# Nanobody designs against the molecular chaperone TorD

The target is TorD from Natranaerobius trueperi: MISDIRILNYQLLSSLFYDVPNELQLKDYLLITKRLSEICDKDTRNELHFLNNRIESVLDKDLNQIAVEYSKLFLLPNGVVPYASCYLDGKKLLKQESWEQVKDFYMKLGWKIDEDENYLADHISVELAFMAKLVEECDKKVQNQFFNSFLITWLPSLFQDIKNKEISYFYYAVACFGDAFIKKEQNRIWDGGVKNG

Starting nanobody, numbered sequentially along the chain: EVQLQESGGGLVQAGGSLRLSCAASGSISSSDTLGWYRQAPGKQREVVAVIPTRRLSVYVDSVKGRFTISRDNAKNTVYLQMNSLKPEDTAVYYCNVAKGILGRNEEWGKGTLVTVSS

Predicted structure:
Amino acid sequence: MISDIRILNYQLLSSLFYDVPNELQLKDYLLITKRLSEICDKDTRNELHFLNNRIESVLDKDLNQIAVEYSKLFLLPNGVVPYASCYLDGKKLLKQESWEQVKDFYMKLGWKIDEDENYLADHISVELAFMAKLVEECDKKVQNQFFNSFLITWLPSLFQDIKNKEISYFYYAVACFGDAFIKKEQNRIWDGGVKNG
Amino acid sequence: EVQLQESGGGLVQAGGSLRLSCAASGSISSSDTLGWYRQAPGKQREVVAVIPTRRLSVYVDSVKGRFTISRDNAKNTVYLQMNSLKPEDTAVYYCNVAKGILGRNEEWGKGTLVTVSS
């Protein structure tokens, strides 16, 4: 149950950042966020309720609004660049050391990420999808190593940047959910890996 | 690569029951989302129920309490038990799989027709 909940949260967050959601995906997300809010902790539940309300609002109003928001946030200039190398490397450019490091991590585990060449290896959606696979298939030591090296290092800053953009409406709620979930994961994984000193 | 085949549809009186099956020919991981969808004449395809992970199930409100989605890992099969059927449940029912809930398979099967007469 806990691993299933973690897998689902990573997959949901990955999917929300992969591309602008279409109507069928939004209806799937509505059901999934509603279910997750019934079984998650209080802090995550509150942000899932918020996200659920925003999904309902978009479905009732104008689906093009999400597409415009997504484009302005993630595709056009003056938005947010959802790649780790733009946050962690000094030049804030694509394909820097952080990108190489995460690529090496994937390759050491034999994962075939290159089959989906839509995004570079350090895109938030790729890293989160990979983390979901780690939760499913690998022990907690490998999970903790990836989380601590490649997720917590930059995702809080990315989510804050999204919240700070005036256009951010749907993705404001996504970022709030992401913050709550990543903080919960940090506490869970950190307890399992760090306190044994 | 996963091939999906739906079966179990048919004609049933209102209040009756049907059990739909979806056999998968390929490997399905516990992180794959399995779901049932339906498309009534003149309407868009809509979600009915999904299993995003092996033990979590989610339903659209119109079928809660009447429909049950389940998964048999040994048989690589997904079921939809439909009880207390209503004429508005009449539709072609499809199953589909998504890797992680990203996109559903682009290729949908033929589906299985459920007709509920009043």
């Amino acid at each position: 149950m806990i691993s299933d909940i973690r897998i689902l949260n990573y997959q949901l967050l990955s999917s929300l950042f992969y591309d602008v959601p279409n109507e069928l995906q939004l209806k799937d997300y509505l059901l999934i966020t509603k279910r997750l809010s019934e079984i998650c902790d209080k802090d995550t539940r509150n942000e899932l309720h918020f996200l659920n309300n925003r999904i309902e609002s978009v479905l009732d109003k104008d689906l093009n609004q999400i597409a415009v928001e997504y484009s302005k946030l993630f595709l056009l200039p003056n938005g947010v660049v959802p790649y780790a190398s733009c946050y962690l490397d000094g030049k804030k450019l694509l394909k820097q050391e952080s990108w190489e490091q995460v690529k090496d991590f994937y390759m050491k585990l034999g994962w075939k990420i290159d089959e989906d060449e839509n995004y570079l290896a350090d895109h938030i959606s790729v890293e989160l999808a990979f983390m979901a696979k780690l939760v499913e298939e690998c022990d907690k030591k490998v999970q903790n190593q990836f989380f601590n090296s490649f997720l917590i290092t930059w995702l809080p800053s990315l989510f804050q940047d999204i919240k700070n953009k005036e256009i951010s409406y749907f993705y404001y709620a996504v970022a709030c959910f992401g913050d709550a979930f990543i903080k919960k994961e940090q506490n869970r994984i950190w307890d399992g890996g760090v306190k044994n000193g | 690569e996963v091939q999906l085949q739906e079966s179990g549809g048919g004609l049933v009186q209102a209040g009756g029951s049907l059990r739909l099956s979806c056999a998968a020919s390929g490997s399905i991981s516990s992180s794959d989302t399995l779901g049932w969808y339906r498309q009534a004449p003149g309407k868009q395809r809509e979600v009915v129920a999904v299993i995003p992970t092996r033990r979590l199930s989610v339903y659209v409100d119109s079928v809660k309490g009447r429909f049950t989605i389940s998964r048999d890992n040994a048989k690589n099969t997904v079921y939809l038990q439909m009880n207390s059927l209503k004429p508005e449940d009449t539709a072609v029912y499809y199953c589909n799989v998504a890797k992680g809930i990203l996109g559903r398979n682009e290729e949908w099967g033929k589906g299985t027709l459920v007709t509920v007469s009043s």

Every structure and change in binding here comes from computation, not measurement.

## Design 1: Y59F

The Y59F variant's affinity for the target is estimated to be lower than that of the starting nanobody. Binder Tyr59, in CDR2, only grazes target Leu31, yet removing its hydroxyl leaves no reliable model of the complex. So faint a contact doesn't explain the loss.

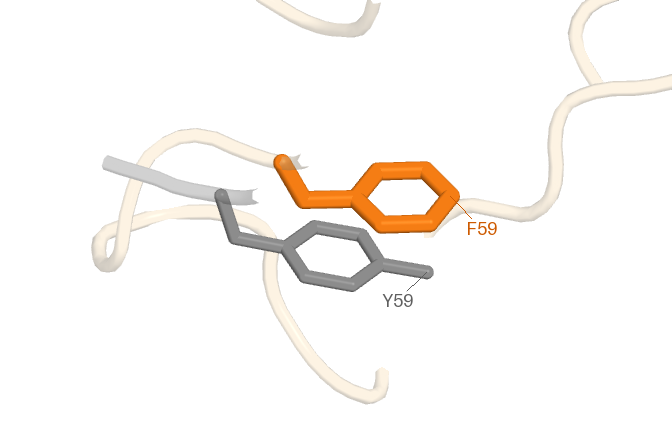
Y59F, with the old side chain gray and the new one orange; target residues, blue in these close-ups, are too distant to appear. Throughout, dashed lines are the polar contacts of just the one model drawn; the text goes by what most predictions agree on, which may be fewer bonds.

## Design 2: R54G

If the binder undergoes R54G, its complex with the target is predicted to form more readily. Arg54 in CDR2 makes a salt bridge with target Asp4, which glycine hardly reaches, but neighboring binder Thr53 gains contact with target Leu8. Glycine's flexibility may let the loop settle against the helix, outweighing the lost charge pair. This becomes the current lead.

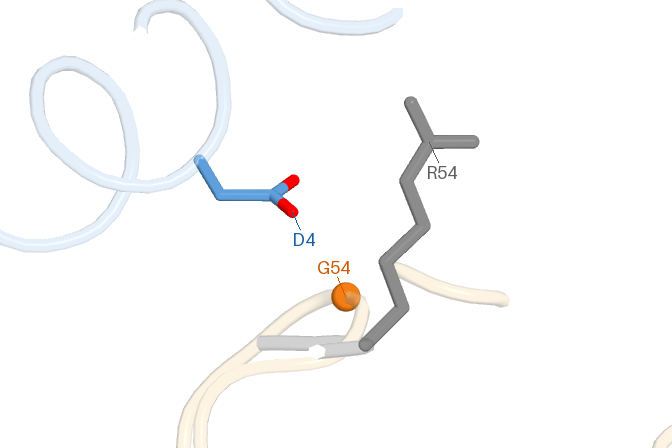
R54G beside target Asp4.

## Design 3: S31G + P52T

Adding S31G + P52T to the binder should make binding much weaker. In the current lead, CDR1's Ser31 hydrogen-bonds to target Glu136 through both backbone and side chain, while CDR2's Pro52 rests against target Leu8 and Ile32. The variant cannot be placed with confidence. Either losing the serine hydroxyl or bringing a polar group to a hydrophobic patch could be responsible.

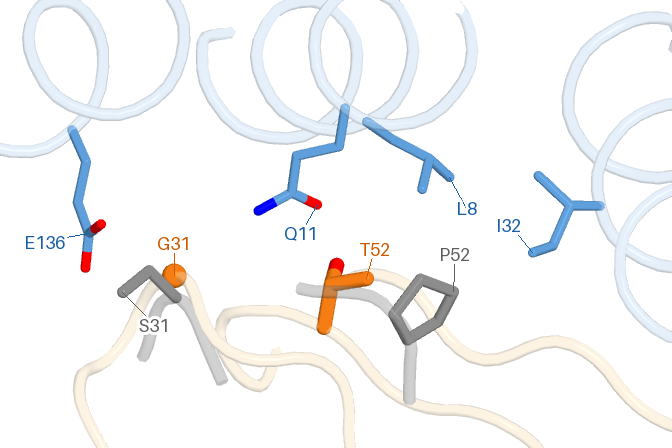
S31G + P52T with target Leu8, Gln11, Ile32 and Glu136.

## Design 4: S31K + R104Y

Following S31K + R104Y, the complex shows severely impaired predicted binding. Binder Ser31 hydrogen-bonds to target Glu136, and Arg104 in CDR3 lies against target Tyr18. On paper, lysine could pair with the glutamate and tyrosine could stack with the ring, but no dependable binding mode emerges. The two effects can't be separated.

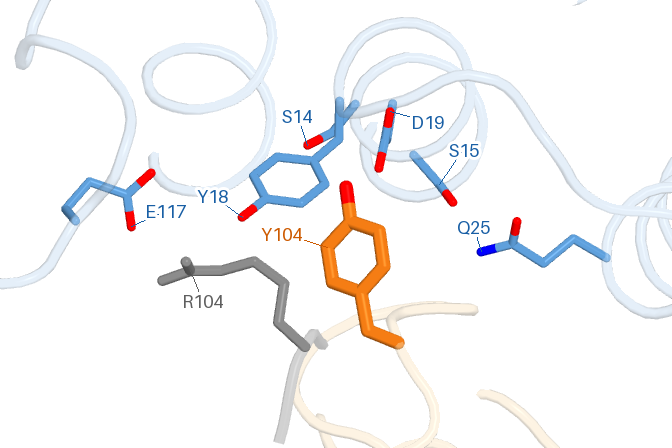
R104Y near target Ser14, Ser15, Tyr18 and Glu117.

## Design 5: I101L + L102P

In the model, the I101L + L102P variant seems to bind the target more strongly than the current lead. These CDR3 residues change partners entirely. Ile101 contacts target Trp111 and Ala129, whereas Leu101 nestles among target Gln11, Leu12, Ser15, Tyr29 and Ile32. Leu102 contacts target Tyr18, Val126 and Ala129, whereas Pro102 sits against target Asp28 and makes a backbone hydrogen bond to target Gln25. Binder Arg104 also gains a hydrogen bond to target Ser14.

Proline may stiffen the loop in a shape that buries the leucine, though neither replacement is tested alone. Both are carried forward.

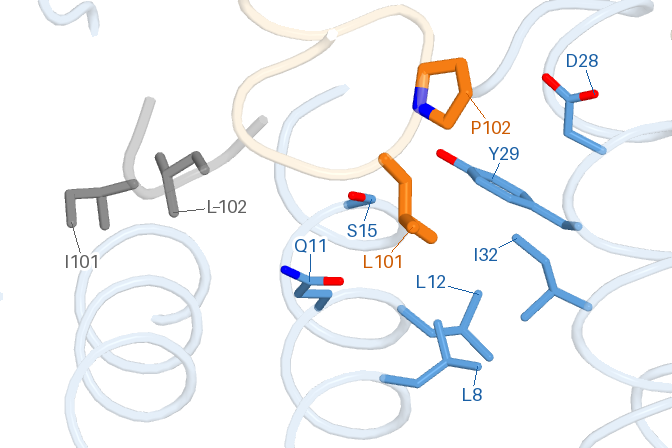
I101L + L102P among target Gln11, Leu12, Ser15, Asp28, Tyr29 and Ile32.

## Design 6: S31L + S57T

S31L + S57T is predicted to bind more tightly than the current lead. Binder Leu31 gives up serine's hydrogen bonds to target Glu136, keeps the backbone bond to target Gln11, and lies along target Lys133 and Glu136. Those charged side chains have nonpolar stems, which plausibly suit leucine.

In CDR2, Ser57 only brushes target Arg35, while Thr57 makes a backbone hydrogen bond to it. Binder Leu56 gains target Leu8, and binder Thr53 loses target Asp4. The pair joins the lead, with the credit undivided.

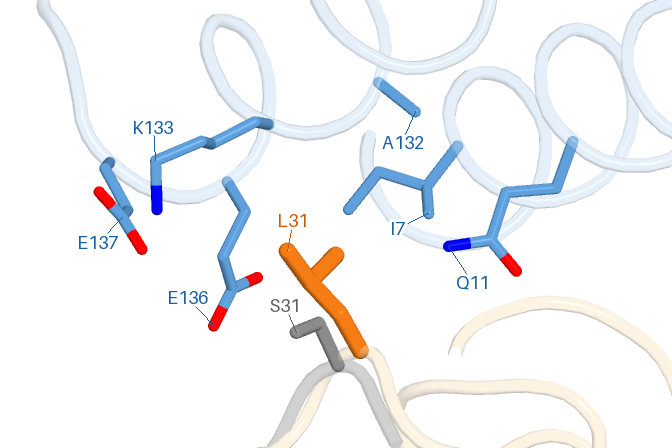
S31L with target Ile7, Gln11, Lys133 and Glu136.

## Design 7: L31H + V58W

The L31H + V58W variant's affinity is estimated to be far below that of the current lead, and its placement is uncertain. Histidine puts a polar ring where the binder's leucine meets target Lys133 and Glu136. In CDR2, Val58 fits against the target's own Leu31 and Arg35, where tryptophan may be too bulky. Either could account for the drop.

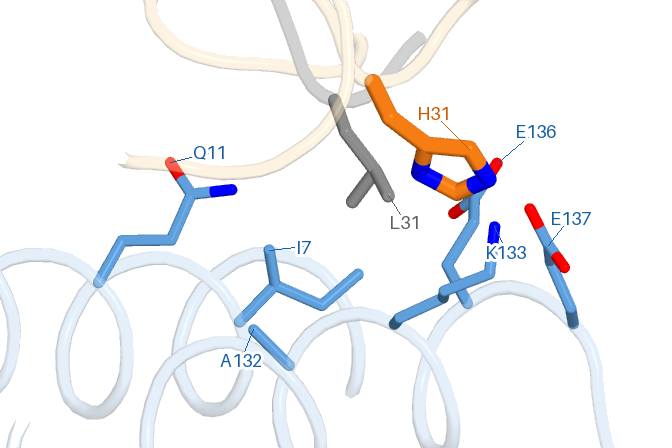
L31H with target Ile7, Gln11, Lys133 and Glu136.

## Design 8: T57H + Y59N

If the binder undergoes T57H + Y59N, the complex is expected to form far less readily. His57 loses threonine's backbone hydrogen bond to target Arg35 and only skims that residue. Asn59, like the tyrosine before it, has marginal contact with target Leu31. The lost bond may contribute, but design 1 shows that position 59 is also sensitive.

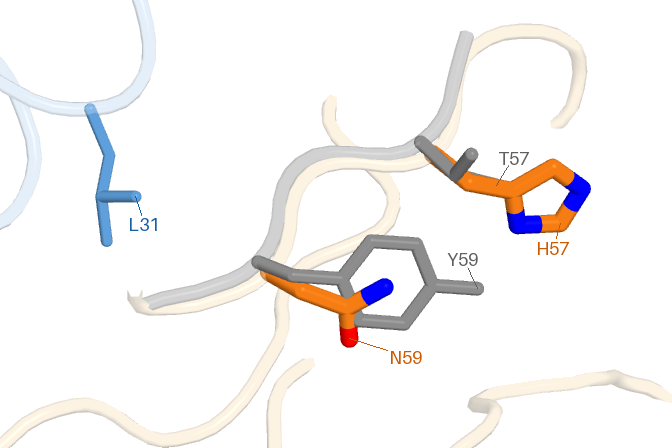
T57H + Y59N near target Leu31.

## Design 9: S30T + L56T

Adding S30T + L56T should weaken binding greatly. Ser30 in CDR1 hydrogen-bonds to target Glu136, and Leu56 in CDR2 reaches target Asp4, Leu8 and Ile39. No trustworthy complex is obtained. Threonine keeps a hydroxyl at position 30 but shortens the hydrophobic reach at 56, making the latter the likelier cause, although it isn't isolated.

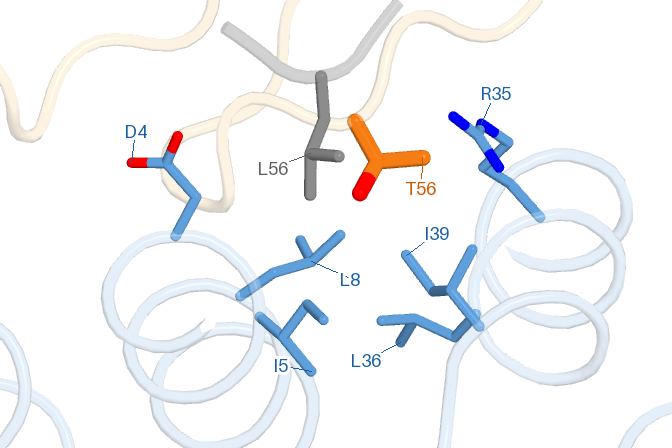
L56T with target Asp4, Leu8, Arg35 and Ile39.

## Design 10: L31I + P102G

Following L31I + P102G, modelled binding is badly impaired, with no well-defined arrangement on the target. Isoleucine branches closer to the backbone than leucine, which could spoil the fit near target Gln11, Lys133 and Glu136. Glycine may loosen CDR3 where proline meets target Gln25 and Asp28. Either or both may matter.

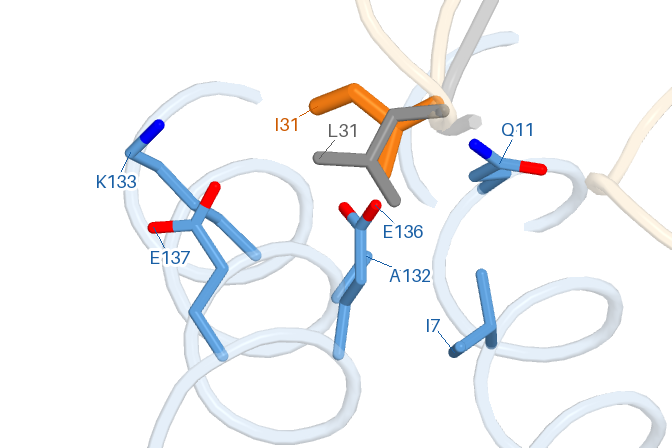
L31I with target Ile7, Gln11, Lys133 and Glu136.

## Design 11: G103F

The G103F variant appears, by prediction, to bind less strongly than the current lead. Gly103 in CDR3 scarcely meets target Gln25. Phe103 makes a backbone hydrogen bond to it and settles among target Leu12, Ser15, Tyr29 and Ile32, the pocket used by binder Leu101.

The loop shifts: Leu101 trades target Gln11 for Tyr18, and Pro102 gains target Gln11 and Ser15. Binder Val47 and Leu56 lose target Asp28 and Ile39, respectively. The ring probably competes for an already filled pocket, so its new contacts bring no net benefit.

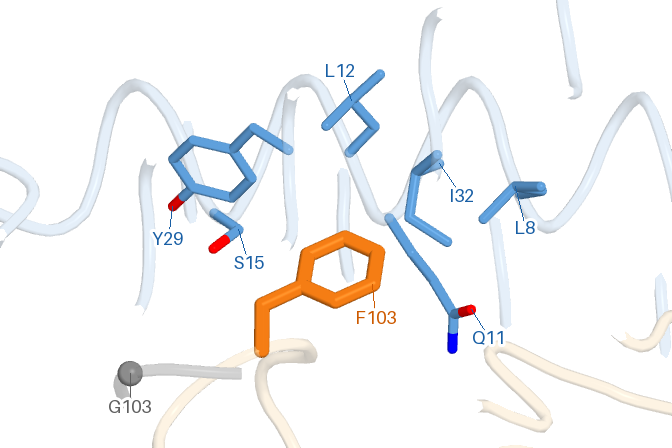
G103F among target Leu12, Ser15, Tyr29 and Ile32.

## Design 12: L56A

L56A is predicted to bind much more loosely than the current lead. Alanine cannot span the distance that binder Leu56 covers to target Asp4, Leu8 and Ile39, and the model no longer settles on a credible complex. This lone replacement suggests that leucine's nonpolar bulk helps anchor CDR2, supporting the suspicion from design 9.

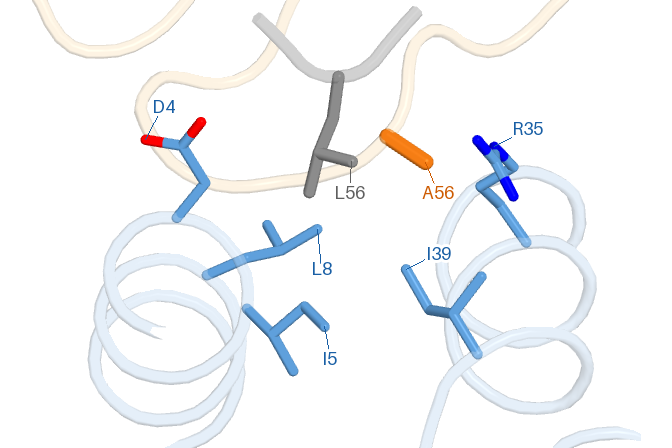
L56A with target Asp4, Leu8, Arg35 and Ile39.

## Design 13: P52L

The P52L variant's affinity is estimated to be higher than that of the current lead. Binder Leu52 touches the same target residues as proline, Leu8 and Ile32, and may fill this hydrophobic patch more completely. The contacts alone don't explain the gain, since binder Leu56 loses target Asp4 and Ile39, and Thr57 loses its hydrogen bond to target Arg35. P52L is kept.

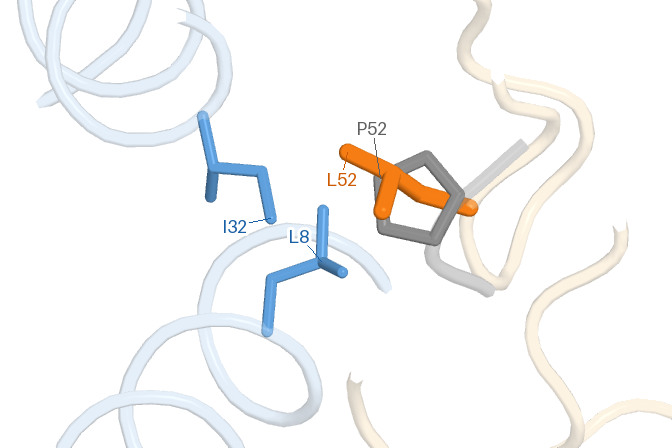
P52L against target Leu8 and Ile32.

## Design 14: L56S + R104W

If the binder undergoes L56S + R104W, the complex is expected to form less readily. Leu56 now leans on target Arg35, and serine hydrogen-bonds to it instead. Trp104 keeps arginine's contact with target Tyr18 and adds target Ser15, but loses the hydrogen bond to target Ser14.

Binder Val47 gains target Lys27, while binder Thr53 swaps contact with target Leu8 for a hydrogen bond to target Gln11. Trading nonpolar contacts for polar ones in CDR2 may be costly, consistent with design 12, though tryptophan could share the blame.

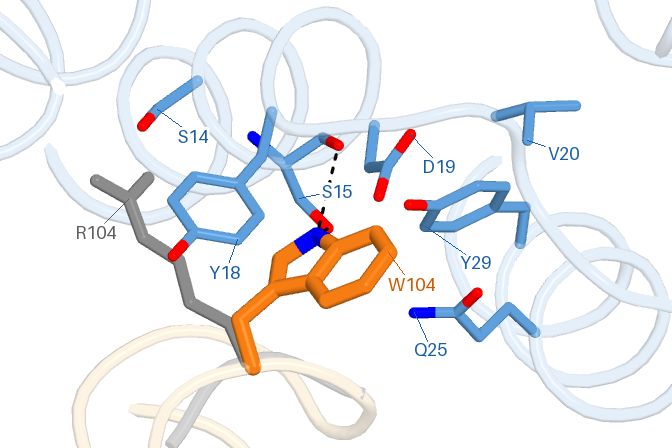
R104W near target Ser14, Ser15 and Tyr18.

## Design 15: T53V + V58A

Adding T53V + V58A should make binding tighter. Valine has threonine's shape with a methyl in place of the hydroxyl, which plausibly suits target Ile7 and Leu8. It keeps both contacts and adds target Asp4. Ala58 still meets target Leu31 and Arg35, and its smaller size may let CDR2 sit closer.

Binder Leu56 regains target Ile39, Thr57 recovers its backbone bond to target Arg35, and framework Gln44 hydrogen-bonds to target Glu23. Neither replacement can be credited alone, and both enter the current lead.

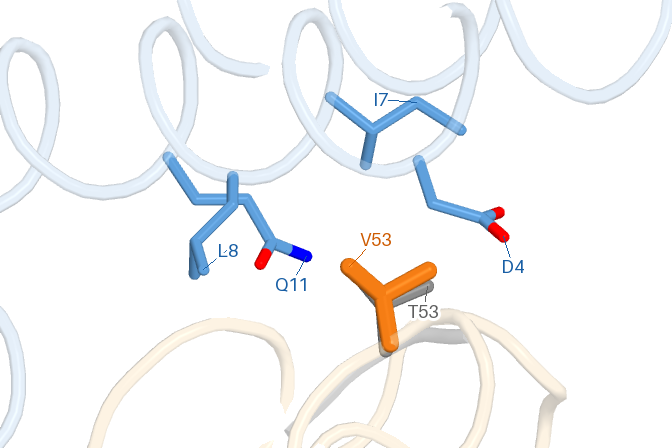
T53V with target Asp4, Ile7, Leu8 and Gln11.

## Design 16: L31F + G103E

Following L31F + G103E, predicted binding is sharply impaired, and the binder has no convincing position. Phenylalanine may crowd the site where binder Leu31 meets target Ile7, Gln11, Lys133 and Glu136. Gly103 only grazes target Gln25, but glutamate adds charge and restricts the backbone at a position that also fared poorly with phenylalanine. The current lead stands.

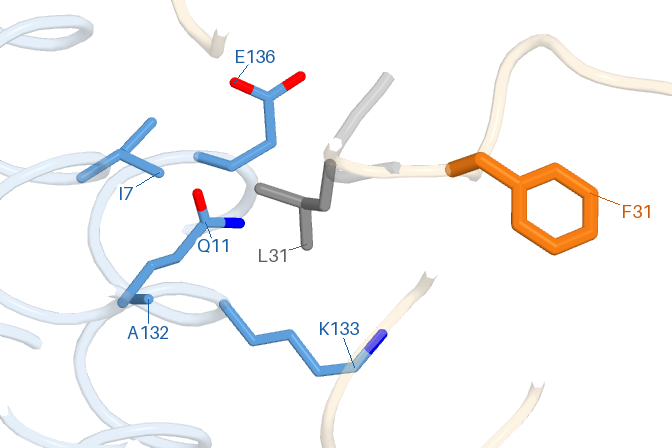
L31F with target Ile7, Gln11, Lys133 and Glu136.

## What the predictions favor

The best design overall is design 15, combining S31L + P52L + T53V + R54G + S57T + V58A + I101L + L102P. It has a confidently modelled interface and is predicted to bind far better than the starting nanobody.

Its sequence: EVQLQESGGGLVQAGGSLRLSCAASGSISSLDTLGWYRQAPGKQREVVAVILVGRLTAYVDSVKGRFTISRDNAKNTVYLQMNSLKPEDTAVYYCNVAKGLPGRNEEWGKGTLVTVSS

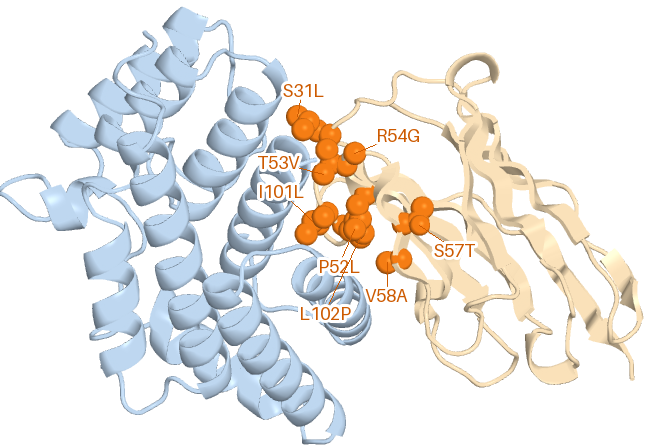
The final complex, with the target pale blue, the binder pale orange and the changed side chains as orange spheres.

The predictions favor aliphatic side chains against the target's helices. In CDR2, that means Leu52 on target Leu8 and Ile32, Val53 on target Ile7 and Leu8, and Leu56 on target Met1 and Ile39, with small residues at 54 and 58. In CDR3, Leu101 fills the pocket by target Leu12, Ser15 and Ile32, followed by proline and glycine. In CDR1, leucine at 31 covers target Ile7 and the stems of Lys133 and Glu136.

Polar contacts surround these patches: binder Ser30 with target Glu136, the backbones of binder residues 31 and 57 with target Gln11 and Arg35, and binder Arg104 with target Tyr18 and Glu117. The framework contributes too, with Tyr37 and Gln44 hydrogen-bonding to target Asp28 and Glu23, Trp108 against target Leu24, and Val47 against target Leu31.

The clearest things to avoid are shrinking binder Leu56, putting a large side chain at 103 and replacing Tyr59, despite its faint contact. Alternatives to leucine at 31, aromatics at 104 and tryptophan at 58 also look unfavorable, but that evidence comes only from paired replacements.